The starting design is a 65-residue minibinder that sits mostly against the surface loops of its target, pathogenesis-related leaf protein 4 from tomato (Solanum lycopersicum).

Target sequence: QNSPQDYLAVHNDARAQVGVGPMSWDANLASRAQNYANSRAGDCNLIHSGAGENLAKGGGDFTGRAAVQLWVSERPDYNYATNQCVGGKMCGHYTQVVWRNSVRLGCGRARCNNGWWFISCNYDPVGNWVGERPY

Starting binder sequence: DKYARITDYELRYIVEKTKDLSIDDAYERTLKILRKKKVKVDKRMQRTVEKLIRRFRKNGSFFLF

Predicted starting complex, target first:
Amino acid sequence: QNSPQDYLAVHNDARAQVGVGPMSWDANLASRAQNYANSRAGDCNLIHSGAGENLAKGGGDFTGRAAVQLWVSERPDYNYATNQCVGGKMCGHYTQVVWRNSVRLGCGRARCNNGWWFISCNYDPVGNWVGERPY
Amino acid sequence: DKYARITDYELRYIVEKTKDLSIDDAYERTLKILRKKKVKVDKRMQRTVEKLIRRFRKNGSFFLF
């Protein structure tokens, strides 16, 4: 499953849990994300194309909801009081998901040559500015 | 009071470009680039850069996170 609602529902649930307004789908961001995912299908490597981007890959039936759930799963690794990731862990996917000022979302999914799926989501305005809190 | 913002992506990209330098040289090069970009280089930023360089060296040279 790879509909806009699959991505939006999980983003907006996480955002609601911290009092942040919902995102809406942006077709231009989705086209950019799909084009990038297509370009990575050969090697399936999680290499960022720019700021305002979350990436994921997975085998089997790797859905849009599963990708966003992976990003949201970093929530316990984010310490709001200090605005830092706990213990050197990664939390930047979660902070982008709940970034208050990021209000437009677009995602795409491509099947990799190795049989896995590569997913990219783009966010506008860009989030994850160093030193700023997501909310 | 006239400092530019920097995203975590941009900062990691700068640090990655220092991968062939010693840790000390990577640190100094990164701070120099931040100052040229008008990004505030206070103690918090310095600690952030230091942690990022060490994590990068431990985990390799890629933006896999």
């Amino acid at each position: 499953q790879n509909s806009p609602q699959d991505y939006l529902a999980v983003h907006n649930d996480a955002r609601a849990q911290v009092g942040v307004g919902p995102m809406s789908w942006d077709a231009n961001l989705a086209s950019r994300a799909q084009n990038y995912a297509n370009s990575r299908a050969g090697d399936c490597n999680l290499i960022h194309s720019g700021a305002g981007e979350n990436l994921a890959k997975g085998g089997g039936d790797f859905t849009g909801r599963a990708a966003v759930q992976l990003w949201v799963s970093e929530r316990p690794d984010y310490n709001y009081a200090t605005n830092q990731c706990v213990g050197g862990k990664m939390c930047g996917h979660y902070t982008q998901v709940v970034w208050r000022n990021s209000v437009r979302l677009g995602c795409g999914r491509a099947r990799c040559n190795n049989g896995w799926w590569f997913i990219s989501c783009n966010y506008d305005p860009v989030g994850n500015w160093v030193g700023e809190r997501p909310y | 009071d006239k400092y530019a913002r920097i995203t975590d992506y941009e900062l990691r990209y700068i640090v990655e470009k220092t991968k062939d330098l010693s840790i000390d040289d990577a640190y100094e090069r990164t701070l120099k680039i931040l100052r040229k970009k008008k990004v505030k280089v206070d103690k918090r930023m310095q600690r952030t850069v230091e942690k990022l360089i060490r994590r990068f060296r431990k985990n390799g040279s890629f933006f896999l996170f």

Every structure and outcome here is a computed prediction, and none has been checked by experiment.

Near the binder's N-terminus, I6 and D8 form backbone-to-backbone hydrogen bonds with target V130 and N128, respectively. Binder R5 lies against target W129 and makes a salt bridge to E132. Binder T7 touches target A51 and W129, while binder Y9 rests on target H48, G50 and A51. The binder's L11 and M45 close around target V130. Farther along, binder R55 hydrogen-bonds to the backbone of target G88, and L64 in the binder's tail meets target L46.

Each round mutates the binder and compares the result with the parent, the best design so far.

Does the variant with I6W, K51Y and L64Y bind the target less well than the parent? Yes, far less well in the prediction. In the parent, I6 holds target V130, K51 grazes target Q84 and L64 touches target L46. The variant cannot be placed reliably, so there are no new contacts to interpret. The added aromatic bulk may not fit, but no single mutation can be blamed.

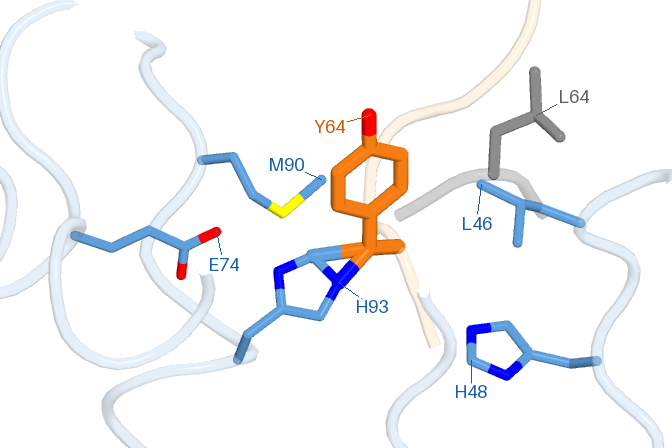
L64Y near target L46, H48 and H93, with the old binder overlaid on the new pose, the old side chain gray, the new one orange and target residues blue. Throughout, dashed lines are the polar contacts of just the one model drawn; the discussion ignores those that don't recur across predictions.

How would R44Y change the binder's engagement with the target? It is predicted to strengthen it slightly, and this variant becomes the parent. The arginine, in helix 3, has no lasting contact, whereas tyrosine hydrogen-bonds to the backbone of target N83 and lies against Q84 and G131. Binder K51 also gains a bond to target Q84, while binder R55 loses its bond to target G88. The benefit could come from the new contacts or simply from removing the arginine.

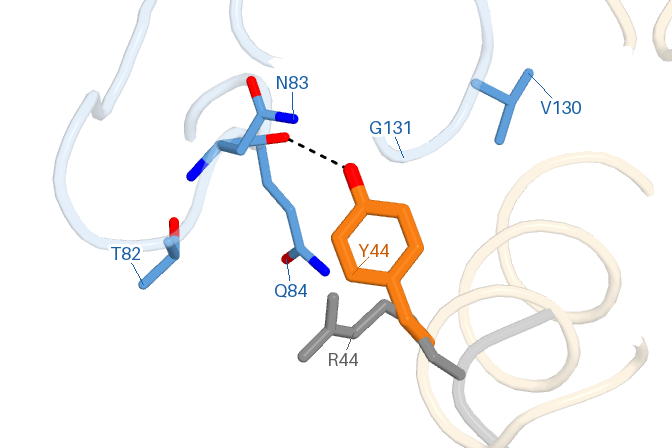
R44Y beside target N83, Q84 and G131.

If we make R47S, do we lose affinity? No, predicted affinity is about the same, and the parent stays. Long or short, this helix 3 side chain only brushes target Q84, so there is probably little to lose.

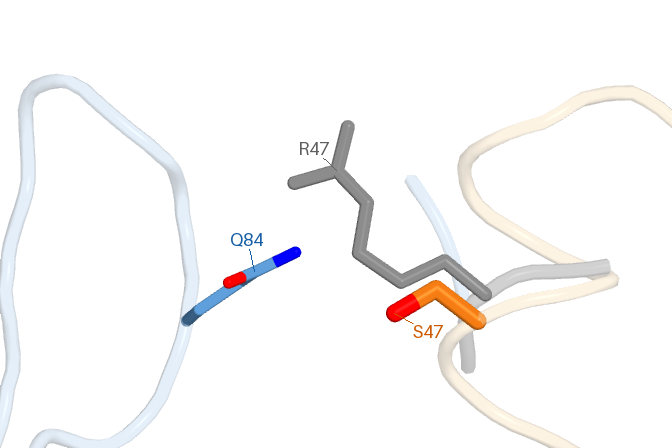
R47S next to target Q84.

Do Y9F, R12E and Y44K make this a weaker binder? Yes, it is modelled as weaker. F9 keeps the tyrosine's contacts, but E12 loses the arginine's touch on target M90, and K44 gives up the bond to target N83, merely skimming T82 and Q84. Those two mutations also alter charge and seem the likelier culprits, though neither is isolated.

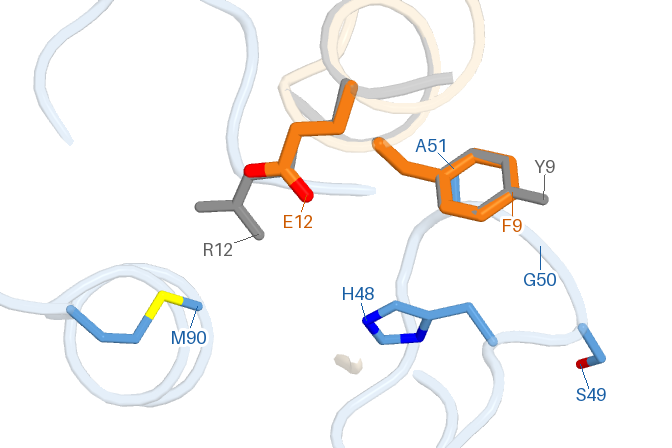
Y9F and R12E with target H48, G50, A51 and M90.

Does the variant carrying R5K, T7E and Y9F bind less well than the parent? Yes, computed binding is much poorer. K5 preserves the salt bridge to target E132, and F9 slips off target A51. E7 now reaches target N128, while binder D8 loses packing and a hydrogen bond there. A new carboxylate beside D8 may unsettle this segment, but such modest shifts do not fully explain so large a drop.

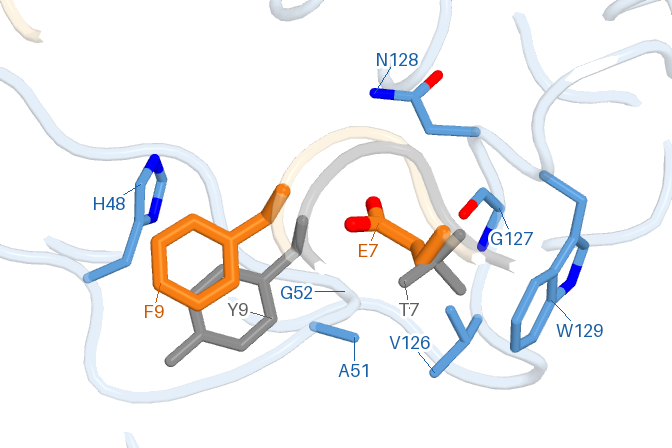
T7E and Y9F among target H48, A51, N128 and W129.

How would D8L, K51H and R55F change engagement? They strengthen it in the model, and all three are carried forward. L8 keeps the backbone bond to target N128 and moves its packing to V130. H51 trades the lysine's bond to target Q84 for one to the backbone of K89, and touches G88 and M90. Where R55 meets only target G88, F55 covers K89 and M90 too.

Nearby, binder L52 settles on target M90, and binder T48 bonds to target Q84. Covering valine and methionine with less polar side chains plausibly helps, although the credit belongs to the set.

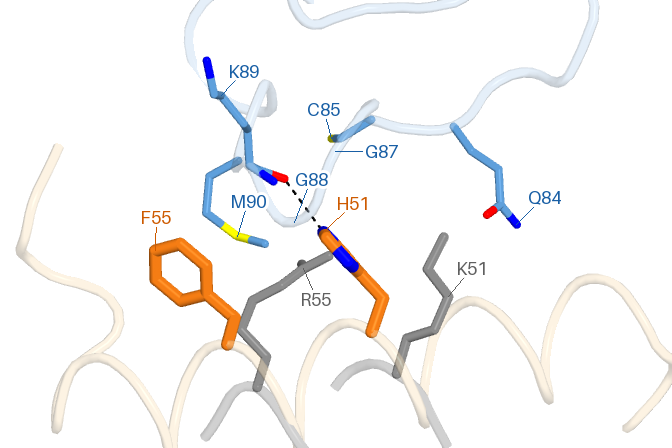
K51H and R55F against target Q84, G88, K89 and M90.

If we make I6M, L8T and M45W, do we lose affinity? Yes, predicted affinity falls. The backbone bonds survive, and T8 and W45 still touch target V130, but M6 and binder L11 no longer pack against it. Binder Y44 and T48 move in on that valine, which suggests that the precise fit matters more than simply surrounding it.

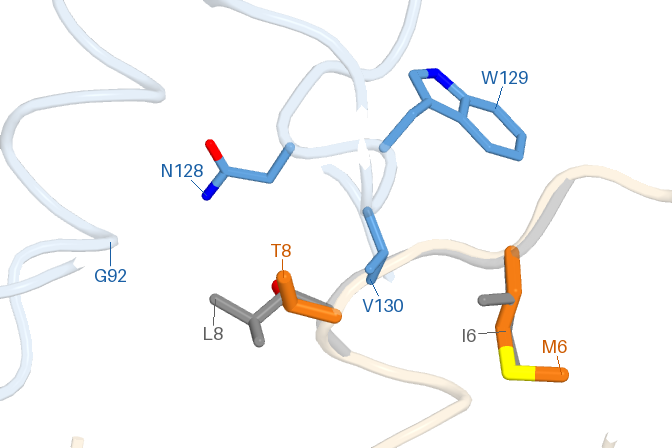
L8T and I6M along target N128, W129 and V130.

Do I6E, Y9H and L11Y weaken the binder? Yes, it is predicted to be far weaker. In the parent, I6 and L11 flank target V130, and Y9 covers target H48, G50 and A51. No trustworthy arrangement emerges for the variant, so we can only suspect that a charge and a large ring suit the valine's surroundings poorly.

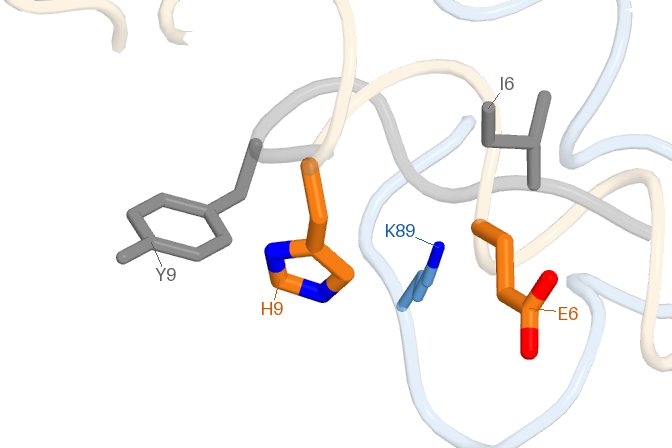
Y9H and I6E with target K89, the old binder overlaid on the new pose.

Does the F65N variant bind less well than the parent? No, it is expected to bind about as well, and the parent is retained. The terminal phenylalanine rests on target M90 and H93, whereas asparagine hardly reaches M90. The ring's contacts appear dispensable in this parent.

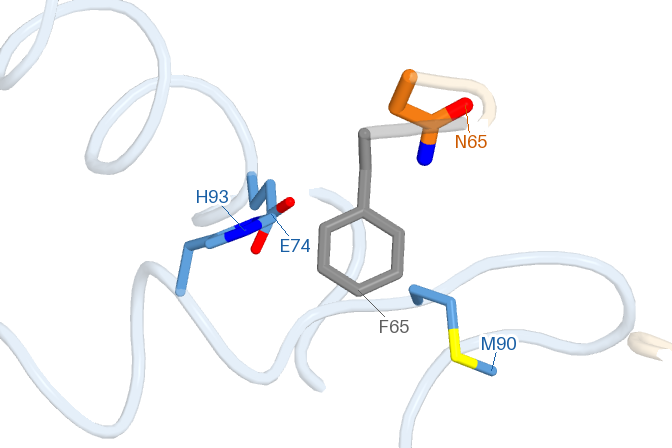
F65N near target E74, M90 and H93.

What would L8N, T48K and F55E do to engagement? They weaken it in the prediction. N8 keeps its backbone bond but leaves target V130, K48 loses the bond to target Q84, and E55 lets go of target G88, K89 and M90. Binder Y44 also loses contacts. New backbone bonds from the tail to target L46 and I47 apparently cannot compensate, and the lost nonpolar packing is one plausible cause.

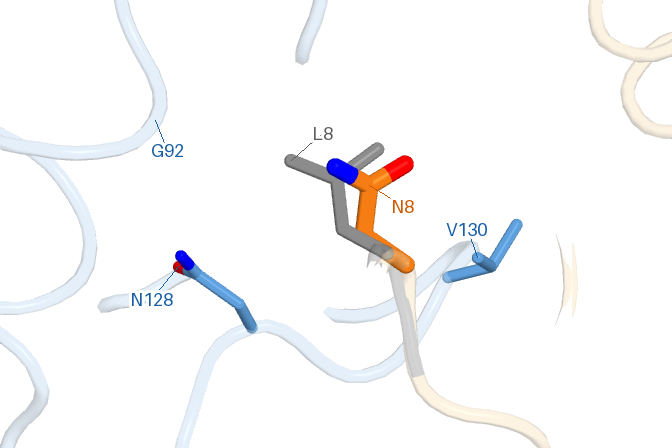
L8N beside target G92, N128 and V130.

If we make R5N, does affinity suffer? Yes, computed affinity falls. Asparagine still touches target W129, but it is short and neutral, and the salt bridge to E132 disappears. Binder L8 and L11 also come away from target V130. Because this mutation is made alone, it is good evidence that the arginine helps, perhaps by steadying the whole segment through its charge pair.

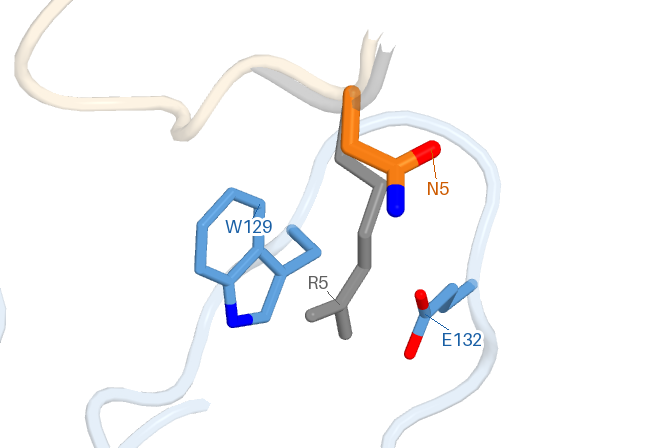
R5N with target W129 and E132.

Does F55I make this a weaker binder? No, predicted binding is essentially unchanged, and F55 stays. Isoleucine retains target G88 and M90 while missing K89, and binder F62 reaches target M90 as binder H51 and L52 leave it. A smaller nonpolar side chain seems sufficient here.

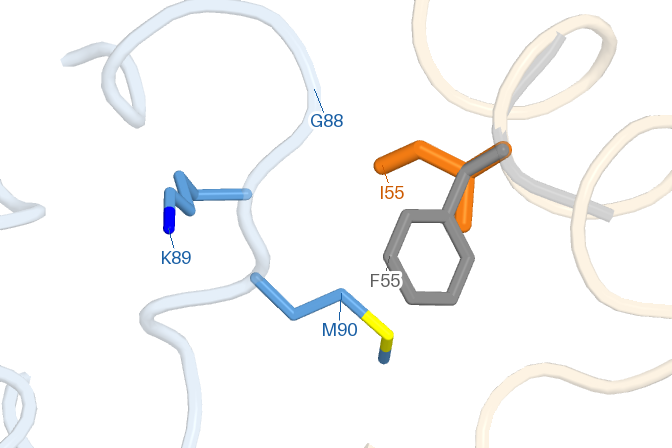
F55I against target G88, K89 and M90.

Does the R47Y variant bind less well than the parent? No, it does about as well in the model, and is not adopted. Tyrosine turns a glancing touch on target Q84 into real packing, but binder H51 loses its hold on target G88, K89 and M90. These changes may cancel, or position 47 may matter little, as the serine also suggests.

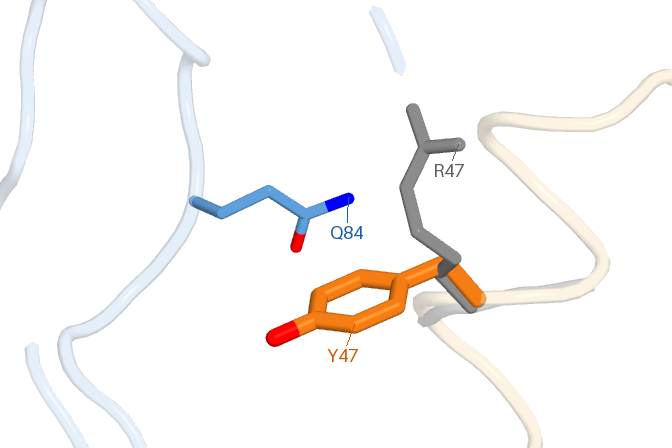
R47Y next to target Q84.

How would Y44A change engagement? It leaves modelled engagement about where it is, so the parent keeps Y44. The tyrosine's bonds to target N83 and its packing vanish, leaving a hydrogen bond from the binder's backbone to target Q84. The ring is therefore apparently unnecessary here, and the earlier gain from R44Y may owe more to removing a positive charge.

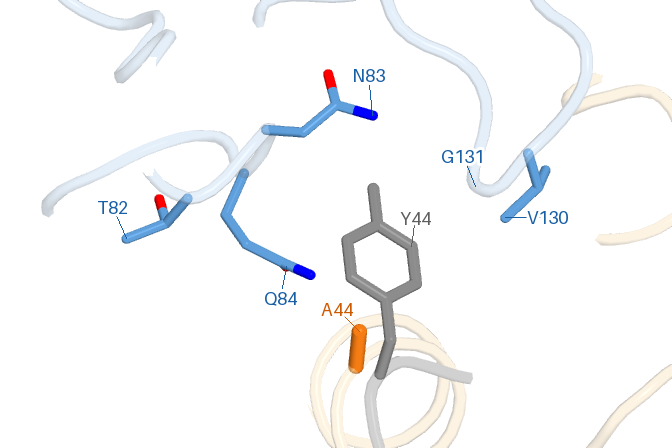
Y44A beside target N83, Q84 and G131.

If we make T48L, do we lose affinity? No, predicted affinity holds level, and the parent stands. The threonine's hydrogen bond to target Q84 gives way to leucine packing against V130, while binder L8 and L11 lose contact with that valine. This looks like an exchange of contacts with no net benefit.

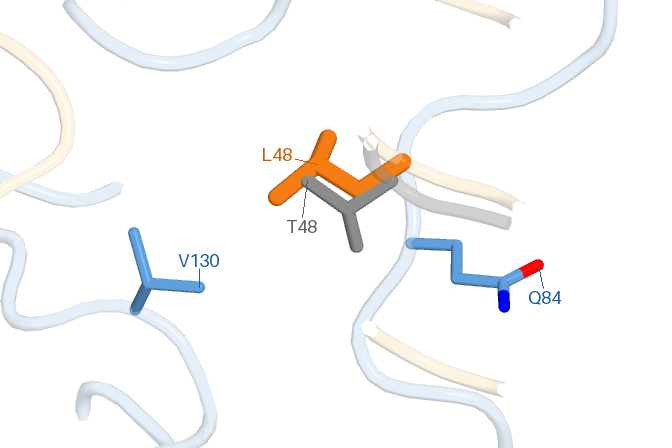
T48L with target Q84 and V130.

Do T7Y, L11I and F62W make the binder weaker? Yes, much weaker by prediction. Y7 keeps target A51 and W129 and adds V126, I11 still meets target V130, and W62 only grazes the target, as F62 does. Yet binder Y44 and T48 lose hydrogen bonds to target N83 and Q84. Bulk at position 7 might shift the binder, but the contacts leave the size of the loss unexplained.

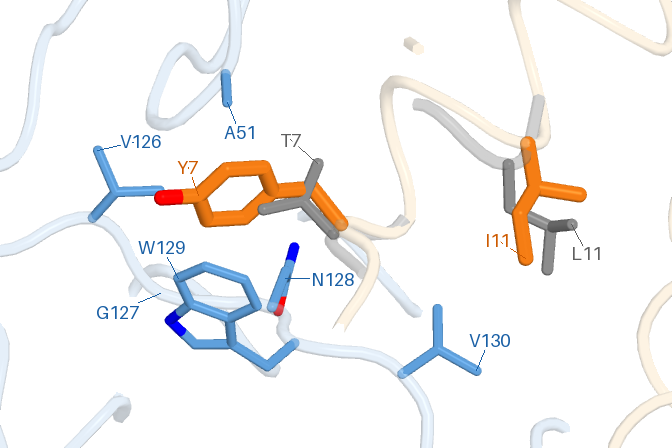
T7Y and L11I among target A51, V126, W129 and V130.

Does the F55L variant bind less well than the parent? No, computed binding is comparable, and the parent is kept. Leucine covers target G88, K89 and M90 as phenylalanine does, though binder H51 rearranges. Together with F55I, this suggests that the site rewards nonpolar character without requiring a ring.

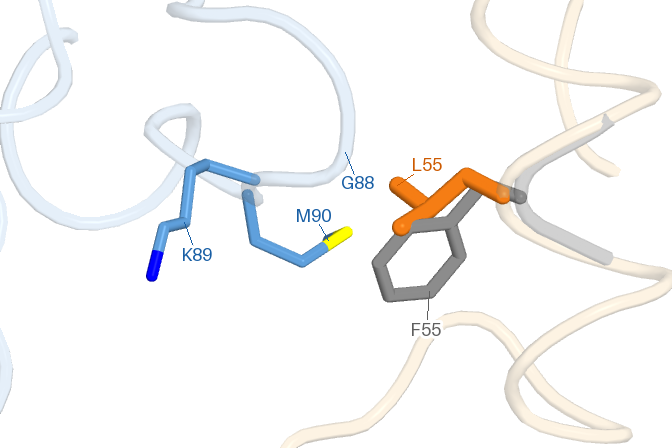
F55L against target G88, K89 and M90.

How would F63D change engagement with the target? It is predicted to strengthen it, and the mutation is kept. In the binder's tail, phenylalanine lies against target L46 and I47. Aspartate retains target L46 and adds hydrogen bonds to H48 and H93, histidines whose rings can donate such bonds to a carboxylate. Meanwhile binder F62 gains target M90, and binder F65 gains target L70 and W71. A polar anchor may be positioning the tail so that its remaining rings fit better.

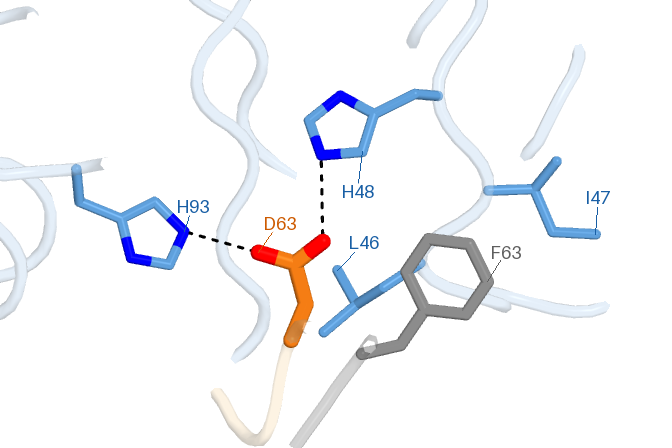
F63D among target L46, I47, H48 and H93.

If we make Y44Q, do we lose affinity? No, expected affinity is about the same, and Y44 remains. Like alanine, glutamine replaces the tyrosine's contacts with a backbone hydrogen bond to target Q84, again suggesting that this position accepts quite different neutral side chains.

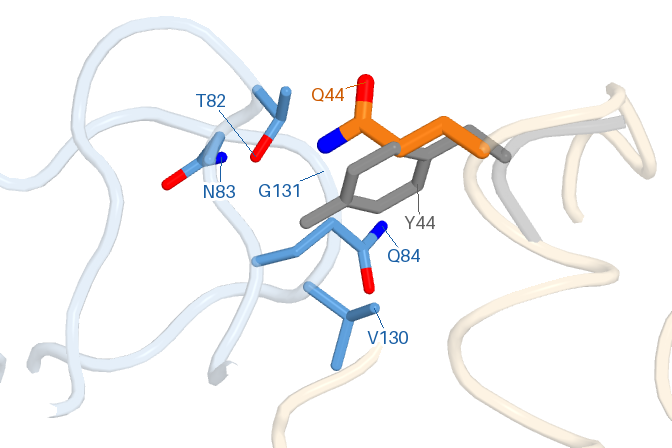
Y44Q beside target N83, Q84 and G131.

The best design of the series carries D8L, R44Y, K51H, R55F and F63D. It is predicted to bind far better than the start, and its interface is modelled with confidence.

Final binder sequence: DKYARITLYELRYIVEKTKDLSIDDAYERTLKILRKKKVKVDKYMQRTVEHLIRFFRKNGSFDLF

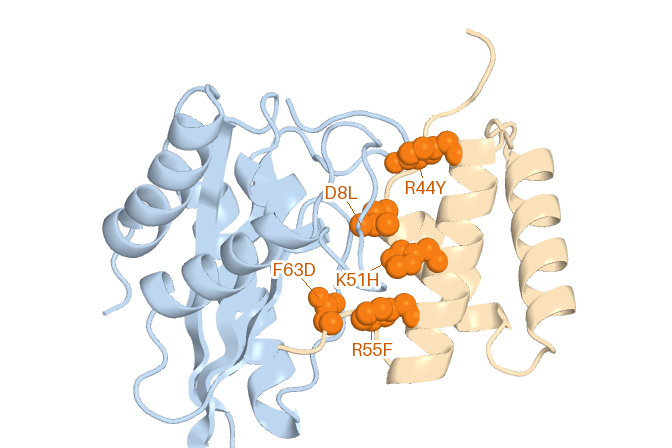
The whole final complex, with the target pale blue, the binder pale orange and the side chains that differ from the start as orange spheres.

So what does this target want from a binder? The predictions favor a segment that pairs its backbone with target N128 and V130, with a long positive side chain at binder position 5 to meet target E132. They favor nonpolar side chains of moderate size around target V130, supplied by binder I6, L8, L11 and M45. Alongside these, the best design keeps a small T7 against target A51 and W129, and the Y9 ring over target H48, G50 and A51.

In helix 3, the predictions favor H51 together with a nonpolar residue at position 55, whether phenylalanine, leucine or isoleucine, facing target G88 to M90. In the tail, they prefer aspartate to phenylalanine at position 63, where it can reach target H48 and H93. Binder positions 47, 48 and 65 tolerate the single mutations tried, and position 44 accepts each neutral residue tried.

The clearest thing to avoid is losing the salt bridge at binder position 5. The predictions also disfavor bulky or acidic residues at positions 6 and 7, and charge at 44 or 55, though those warnings rest largely on mutations made in combination.